Target, a nucleotidyltransferase from an unclassified Idiomarina: MADLTKLLSKHREEIQQIVEKYNAKNVRVFGSVASITDVEGSDIDLLVETTPETTLFDIGAIKFELSEVLGVEVDVLTPNSLPLSFKKQVERAACSI

Starting design, a 63-residue minibinder: MKEELTKEEALKALRELAKEYGLEDNIDELEKELERFFSTTKEPTVGKGMIKEFAKIAVKRLK

Modelled complex:
């Protein structure tokens, strides 16, 4: 498995710029917890905070552009997309990029 | 190869995906989001892959 921490650190500024471009903020990665959530076999799972301006198109655009930049499959989650039973666990485990 | 879609082509592609994915009840809302993208970014086109990801996200959140 690729060293995902190194990949994210290498592209940190570009990841932040893409997330902000699409009206979201506060991007984080979550580790072993992310591998057991509802994520569909992605290589990297990111949690982003939404704003009132964030649309579903924005979420899809973030996912698409980050997957291209990082060269791996990325899934983008928001707090509202998490199962309630996992919400606190994921928020505790998520690390800022 | 038609990998970039104009606004009209993107709306048509979105409608076809919405029918395929069972999103007909949400299509007006989805079209508004796509139209907002074109108006705020001033891009003349959007990637076909981005429309597909938009539809996939819509399925996850609205279904």
């Amino acid at each position: 498995m690729a060293d995902l921490t190194k990949l994210l650190s290498k592209h940190r500024e570009e990841i932040q710029q893409i997330v902000e471009k699409y009206n979201a903020k506060n991007v984080r990665v979550f580790g072993s917890v992310a591998s057991i959530t509802d994520v569909e076999g992605s290589d990297i799972d990111l949690l982003v905070e939404t704003t009132p301006e964030t649309t579903l198109f924005d979420i899809g655009a973030i996912k698409f552009e980050l997957s291209e930049v990082l060269g791996v499959e990325v899934d983008v989650l928001t707090p509202n997309s998490l199962p309630l039973s996992f919400k606190k666990q994921v928020e505790r485990a998520a690390c800022s990029i | 190869m038609k990998e970039e879609l104009t606004k009209e082509e993107a709306l048509k592609a979105l409608r076809e995906l919405a029918k395929e994915y069972g999103l007909e009840d949400n299509i007006d809302e989805l079209e508004k989001e796509l139209e907002r993208f074109f108006s705020t970014t001033k891009e003349p086109t959007v990637g076909k892959g981005m429309i597909k990801e938009f539809a996939k996200i819509a399925v996850k959140r609205l279904k």

The site is a largely helical patch where the target's hydrophobic L56, F57, I59 and F64 lie among charged residues such as E53, K63 and D75. The binder meets it with helices 2 and 3. Both chains have an E53, so target residues are always marked as such below. Every structure and binding outcome here is a computed prediction, with no measurement behind it. Each variant is made from the incumbent, the best design so far.

Q: Loop residue V46 grazes target F57, while E53 in helix 3 lies against target G60, K63 and F64, forming a salt bridge to the lysine. Does V46L/E53Q outperform the starting design?

A: No, it is predicted to bind far worse. No reliable pose emerges. Losing the salt bridge is a plausible cause, though V46L may contribute.

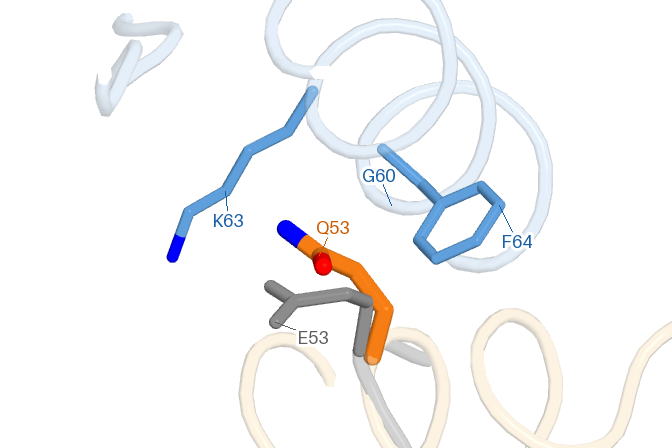
E53Q is overlaid on the earlier pose near target G60, K63 and F64, with the old side chain gray, the new one orange and target residues blue. The close-ups each come from a single predicted structure, whose polar contacts are dashed; the text follows the consensus of the predictions, so the two can differ.

Q: Beside the salt-bridging E53, F54 rests on target L56 and F57. Is there any binding benefit from E53V/F54M?

A: None; the pair is a large predicted liability. The binder cannot be placed with confidence, perhaps because it loses a charge and an aromatic ring together.

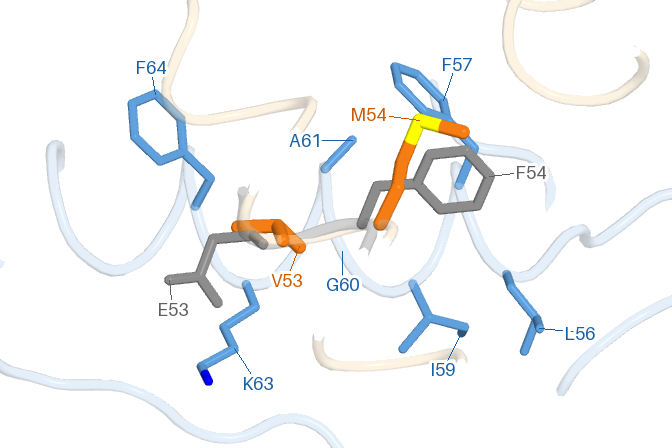
E53V/F54M is overlaid on the earlier pose near target L56, F57, K63 and F64.

Q: K2, in a loop, has no lasting target contact. Is K2H a stronger or weaker binder than the incumbent?

A: Neither; it is predicted to be about on par. H2 touches target F64 and hydrogen-bonds to target E68, but these contacts apparently add little, and the mutation is dropped.

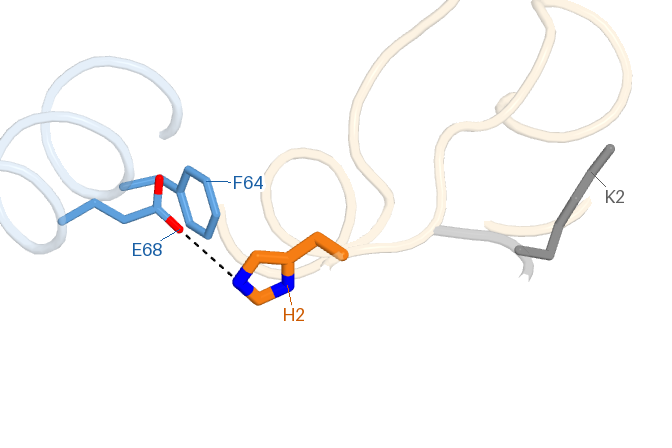
K2H is shown near target F64 and E68, with the old binder overlaid on the new pose.

Q: In helix 3, G49 skims target F64, and F54 contacts target L56 and F57. Is it correct that G49M/F54W outperforms the incumbent?

A: No, it is predicted to underperform. M49 meets target F64, while W54 contacts target F57 and G60 and hydrogen-bonds to the former's backbone. However, the pose shifts, and E33 loses its hydrogen bonds to the target backbone. The added bulk may displace the binder.

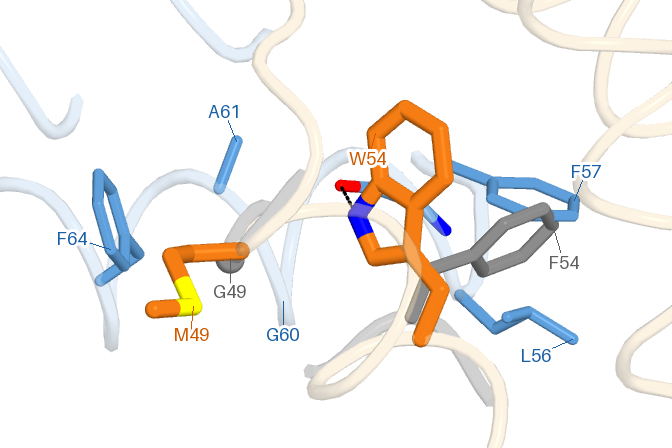
G49M/F54W is shown with target L56, F57, G60 and F64.

Q: E53 pairs with target K63, and L62, late in helix 3, leans on target L56. Does E53R/L62A bring any benefit?

A: None; predicted binding is far worse. No dependable pose is found. Arginine could repel target K63, and alanine offers less hydrophobic surface, but their effects cannot be separated.

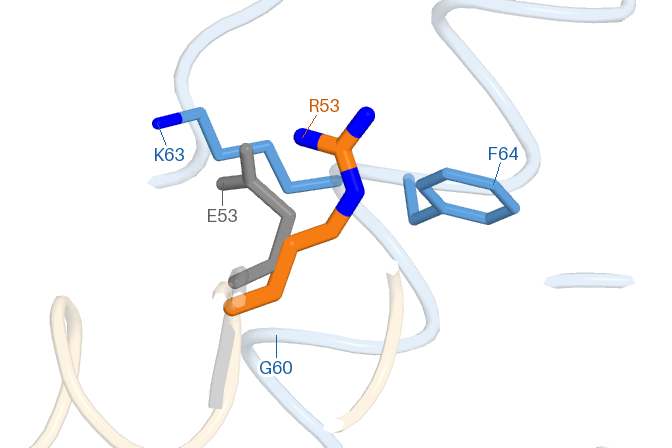
E53R is overlaid on the earlier pose near target G60, K63 and F64.

Q: R36 in helix 2 forms a salt bridge with target E53. Is R36Q stronger or weaker than the incumbent?

A: Neither, according to the prediction. Q36 only brushes target E53 and T55, suggesting that this salt bridge is dispensable. The incumbent stays.

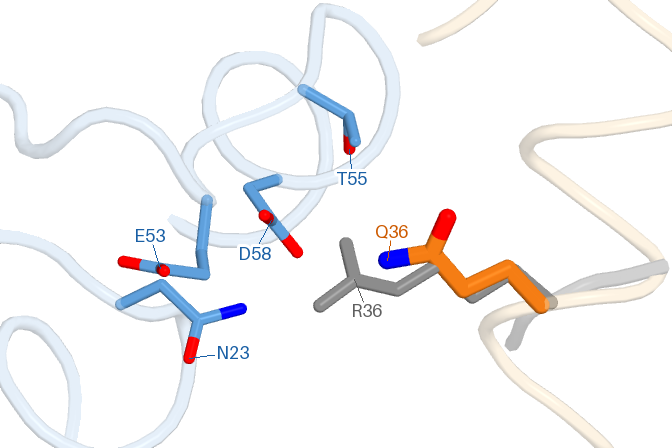
R36Q is shown with target N23, E53, T55 and D58.

Q: I51 in helix 3 makes only glancing contact with target F57. Does I51Y outperform the incumbent?

A: No, its modelled binding is weaker. Y51 finds no stable target contact. F37 gains target Y22 and A61, but E33 loses its packing on target L56 and its bond to the target F57 backbone. The larger ring may disturb how the binder's helices sit.

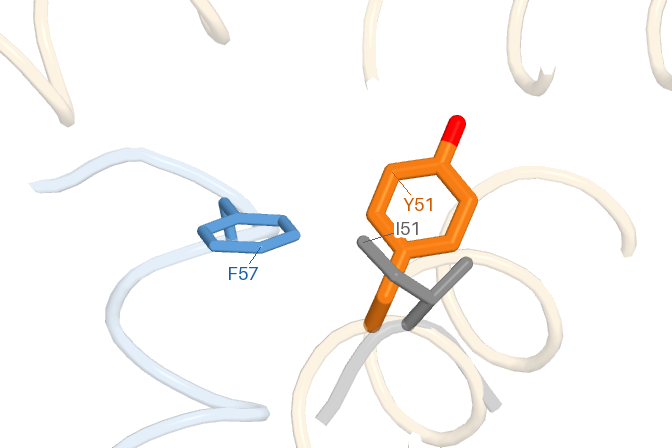
I51Y is shown with target F57.

Q: In helix 2, E33 lies against target T55 and L56 and hydrogen-bonds to the backbone of target L56 and F57, while F37 contacts target F57. Is there any benefit from E33W/F37K?

A: None; the predicted penalty is large. The variant has no convincing pose. Tryptophan cannot accept hydrogen bonds as a carboxylate does, a likely cost, although lysine at 37 may also hurt.

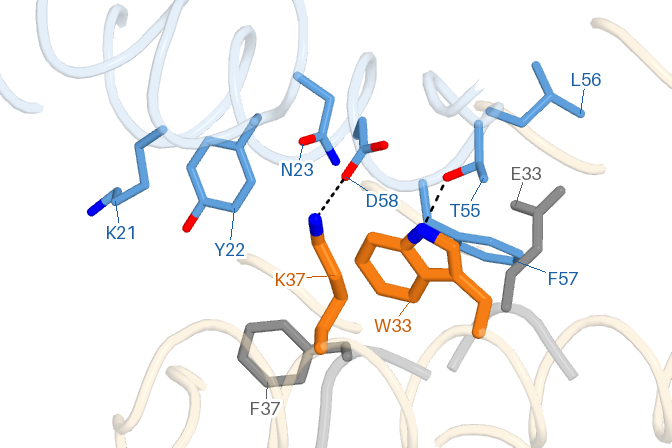
E33W/F37K is shown with target Y22, T55, L56 and F57.

Q: F37 rests on target F57, and T40, a turn further along helix 2, has no persistent target contact. Is F37H/T40R stronger or weaker than the incumbent?

A: Stronger in the prediction, and it becomes the incumbent. H37 keeps the contact with target F57. R40 forms salt bridges with target E53 and D58, also packing against that glutamate and hydrogen-bonding to its backbone. Reaching this acidic patch plausibly helps, but neither mutation is tested alone.

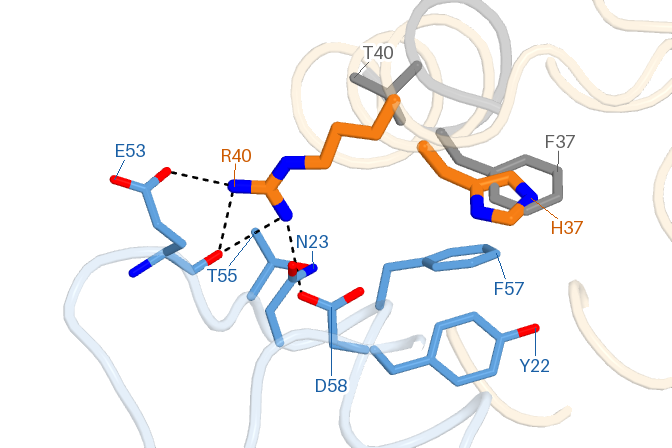
F37H/T40R is shown with target E53, F57 and D58.

Q: E53 still pairs with target K63, and F54 covers target L56 and F57. Does E53G/F54D outperform the new incumbent?

A: No, it is predicted to fall far short. No trustworthy pose results. Glycine removes the salt bridge and may loosen the helix, while aspartate would put a charge against a hydrophobic surface.

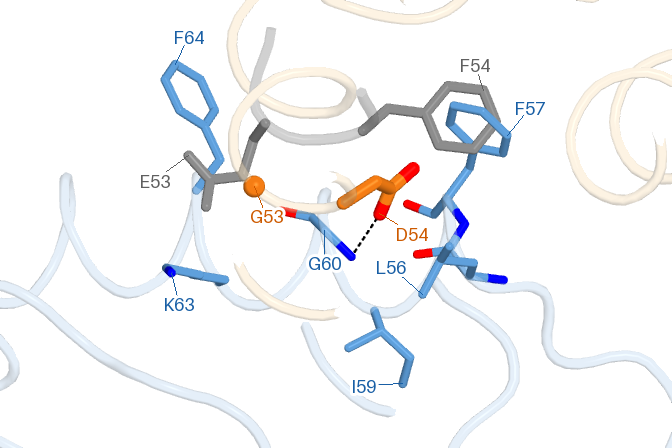
E53G/F54D is shown with target L56, F57, K63 and F64.

Q: Does F54I alone, replacing the ring that lies on target L56 and F57, offer any benefit?

A: None; it is a severe predicted liability. The binder's placement becomes uncertain. Hydrophobicity alone seems insufficient here, and branched isoleucine probably fits poorly where a flat ring sat.

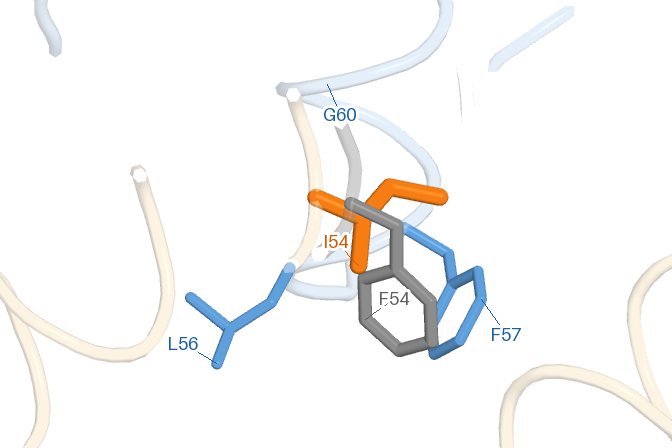
F54I is shown with target L56, F57 and G60.

Q: F54 contacts target L56 and F57, and K60, further along helix 3, forms a salt bridge with target D75. Is F54H/K60R stronger or weaker than the incumbent?

A: Stronger, as modelled, and both mutations are carried forward. H54 and R60 keep those same partners, while M50 loses touch with target E65. Histidine preserves a flat ring, but the contacts do not explain the gain or show which mutation supplies it.

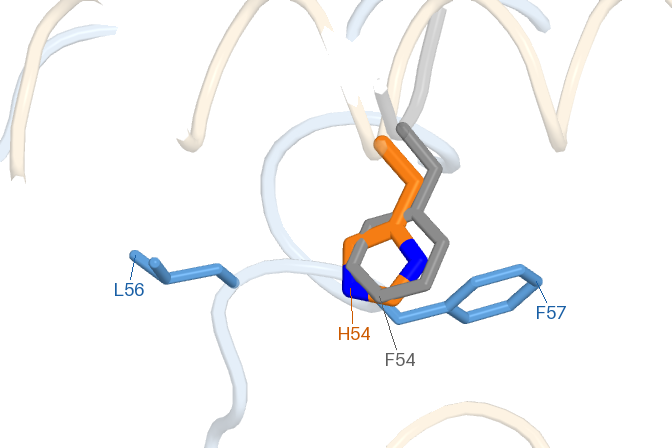
F54H is shown with target L56 and F57.

Q: K2 still lacks a steady partner on the target. Does K2H, made in this background, outperform the incumbent?

A: No, predicted performance is on par. This time H2 makes no lasting contact either, and it is not kept.

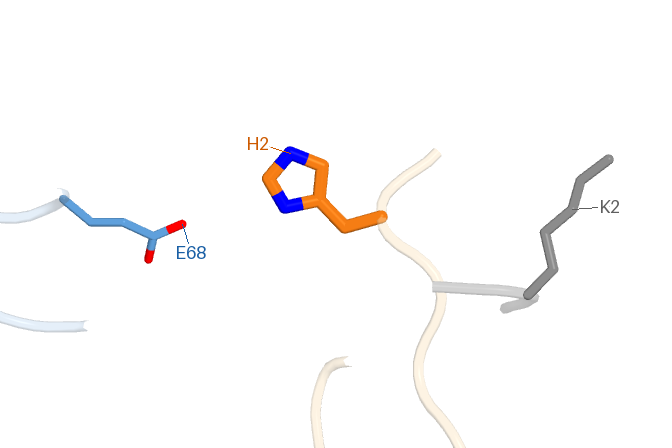
K2H is shown near target E68, with the old binder overlaid on the new pose.

Q: R61 in helix 3 lies against target L56 and S81. Is there any benefit from R61E?

A: Yes, a predicted benefit, making this the incumbent. E61 retains both contacts and hydrogen-bonds to target S81. Its neighbor R60 gains packing on target L77 and a bond to the target V76 backbone, while M50 trades target A61 for E65. The new hydrogen bonds probably help, and removing an adjacent positive charge may let R60 settle.

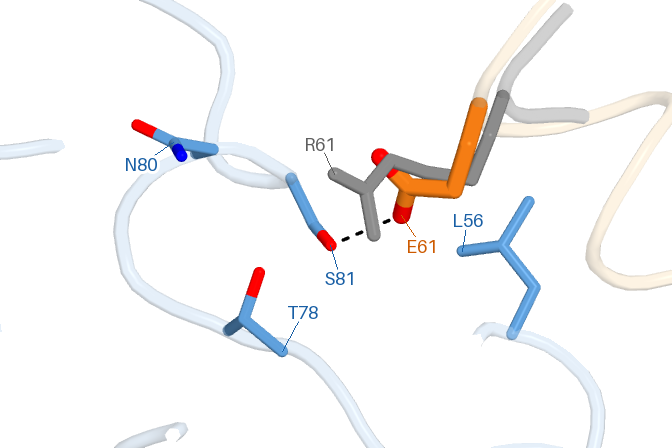
R61E is shown with target L56, T78, N80 and S81.

Q: Neither K2 nor E29, in helix 2, holds a steady target contact. Is K2H/E29R stronger or weaker than the incumbent?

A: Neither; computed binding is about the same. R29 reaches target L56, apparently to little effect, and H2 remains unengaged. Both are dropped.

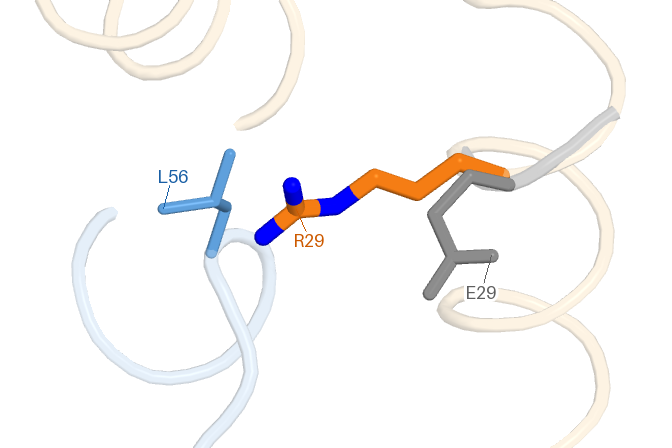
E29R is shown with target L56.

Q: G47, in the loop before helix 3, has no regular contact with the target. Does G47P outperform the incumbent?

A: No, the two are predicted to be level. P47 touches target F64 and M50 regains target A61, but I57 loses target G60. These small changes may cancel, and glycine stays.

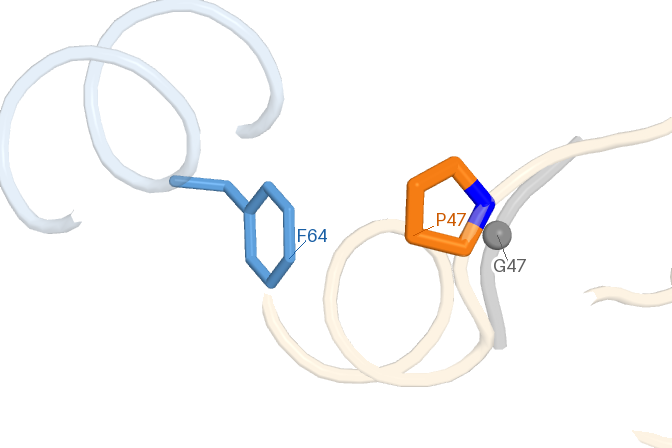
G47P is shown with target F64.

Q: L34 in helix 2 presses on target F57. Does L34V bring any benefit?

A: No benefit and no harm are predicted. V34 keeps that contact, so a smaller hydrophobic side chain seems adequate. The incumbent is unchanged.

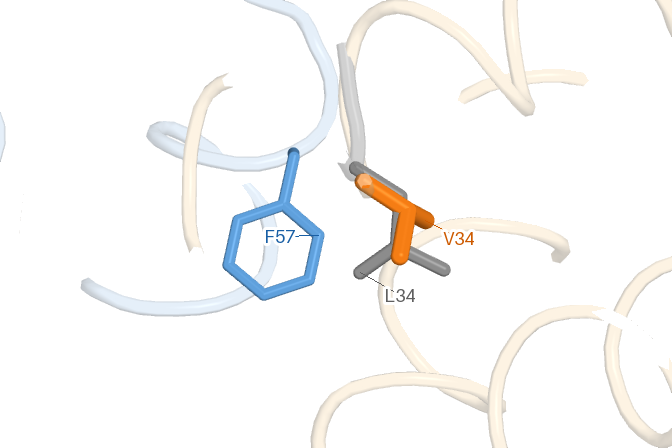
L34V is shown with target F57.

Q: H54 contacts target L56 and F57, while I57, a turn along helix 3, contacts target L56, I59 and G60. Is H54M/I57L stronger or weaker than the incumbent?

A: Weaker, by prediction. M54 keeps both partners, but L57 holds only target I59, and E33 loses its packing on target L56 and its bond to the target F57 backbone. Losing the ring, reshaping residue 57, or both may loosen the fit.

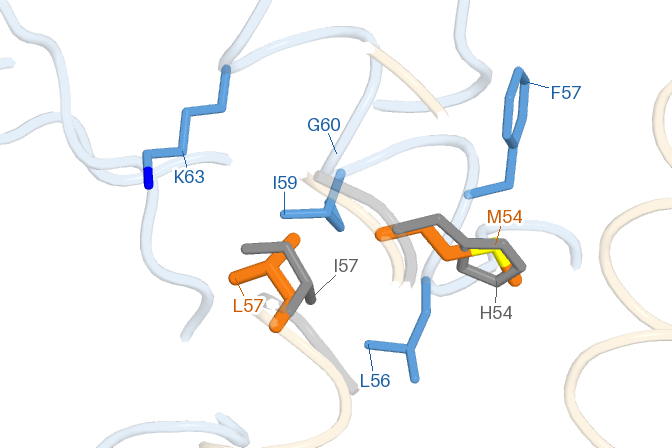
H54M/I57L is shown with target L56, F57, I59 and G60.

Q: R36 now only grazes target T55, as I51 does target F57. Is it correct that R36S/I51F outperforms the incumbent?

A: No, it is predicted to underperform by a wide margin. Neither new residue holds a target contact, and the bonds from E33 to the target F57 backbone and from R40 to the target E53 backbone disappear. The resemblance to I51Y suggests that a ring at 51 is disruptive, though R36S may add to the loss.

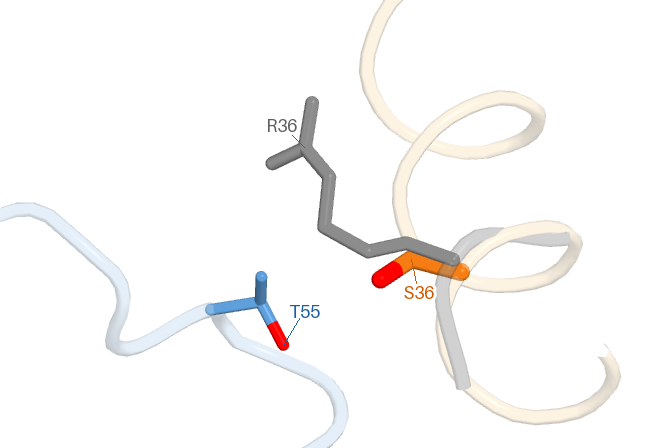
R36S is shown with target T55.

The best design overall carries F37H/T40R/F54H/K60R/R61E and is predicted, with a confidently modelled interface, to bind far better than the start: MKEELTKEEALKALRELAKEYGLEDNIDELEKELERHFSRTKEPTVGKGMIKEHAKIAVRELK

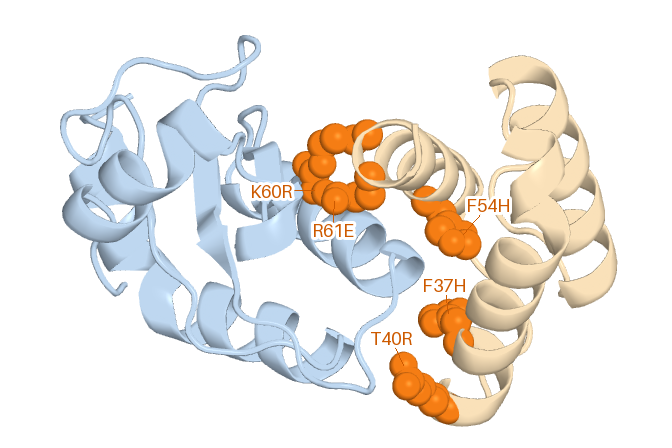
The final complex shows the target in pale blue and the binder in pale orange, with side chains that differ from the start as orange spheres.

Against this target, the predictions favor a binder that surrounds target L56 and F57 and the adjoining helix surface with snug side chains. L34, V46, M50, I57 and L62 supply hydrophobic packing, with valine tolerated at 34. Positions 37 and 54 suit a compact, flat ring, either phenylalanine or histidine.

Around that center, they favor matched polar partners: E33 for the backbone of target L56 and F57, E53 for target K63, R40 for the acidic patch at target E53 and D58, R60 for target D75, and E61 for target S81. Among the retained mutations, only R61E shows its predicted benefit in isolation. Extra contacts from positions 2, 29 and 47 bring no clear gain.

The predictions disfavor isoleucine at 54 and an aromatic ring at 51. On the less direct evidence of paired mutations, they also disfavor replacing E33 or E53, leucine at 57, and tryptophan, methionine or aspartate at 54. Every variant with weaker predicted binding that still has a defined pose loses the bond from E33 to the target F57 backbone, so new contacts are best sought where they leave that bond intact.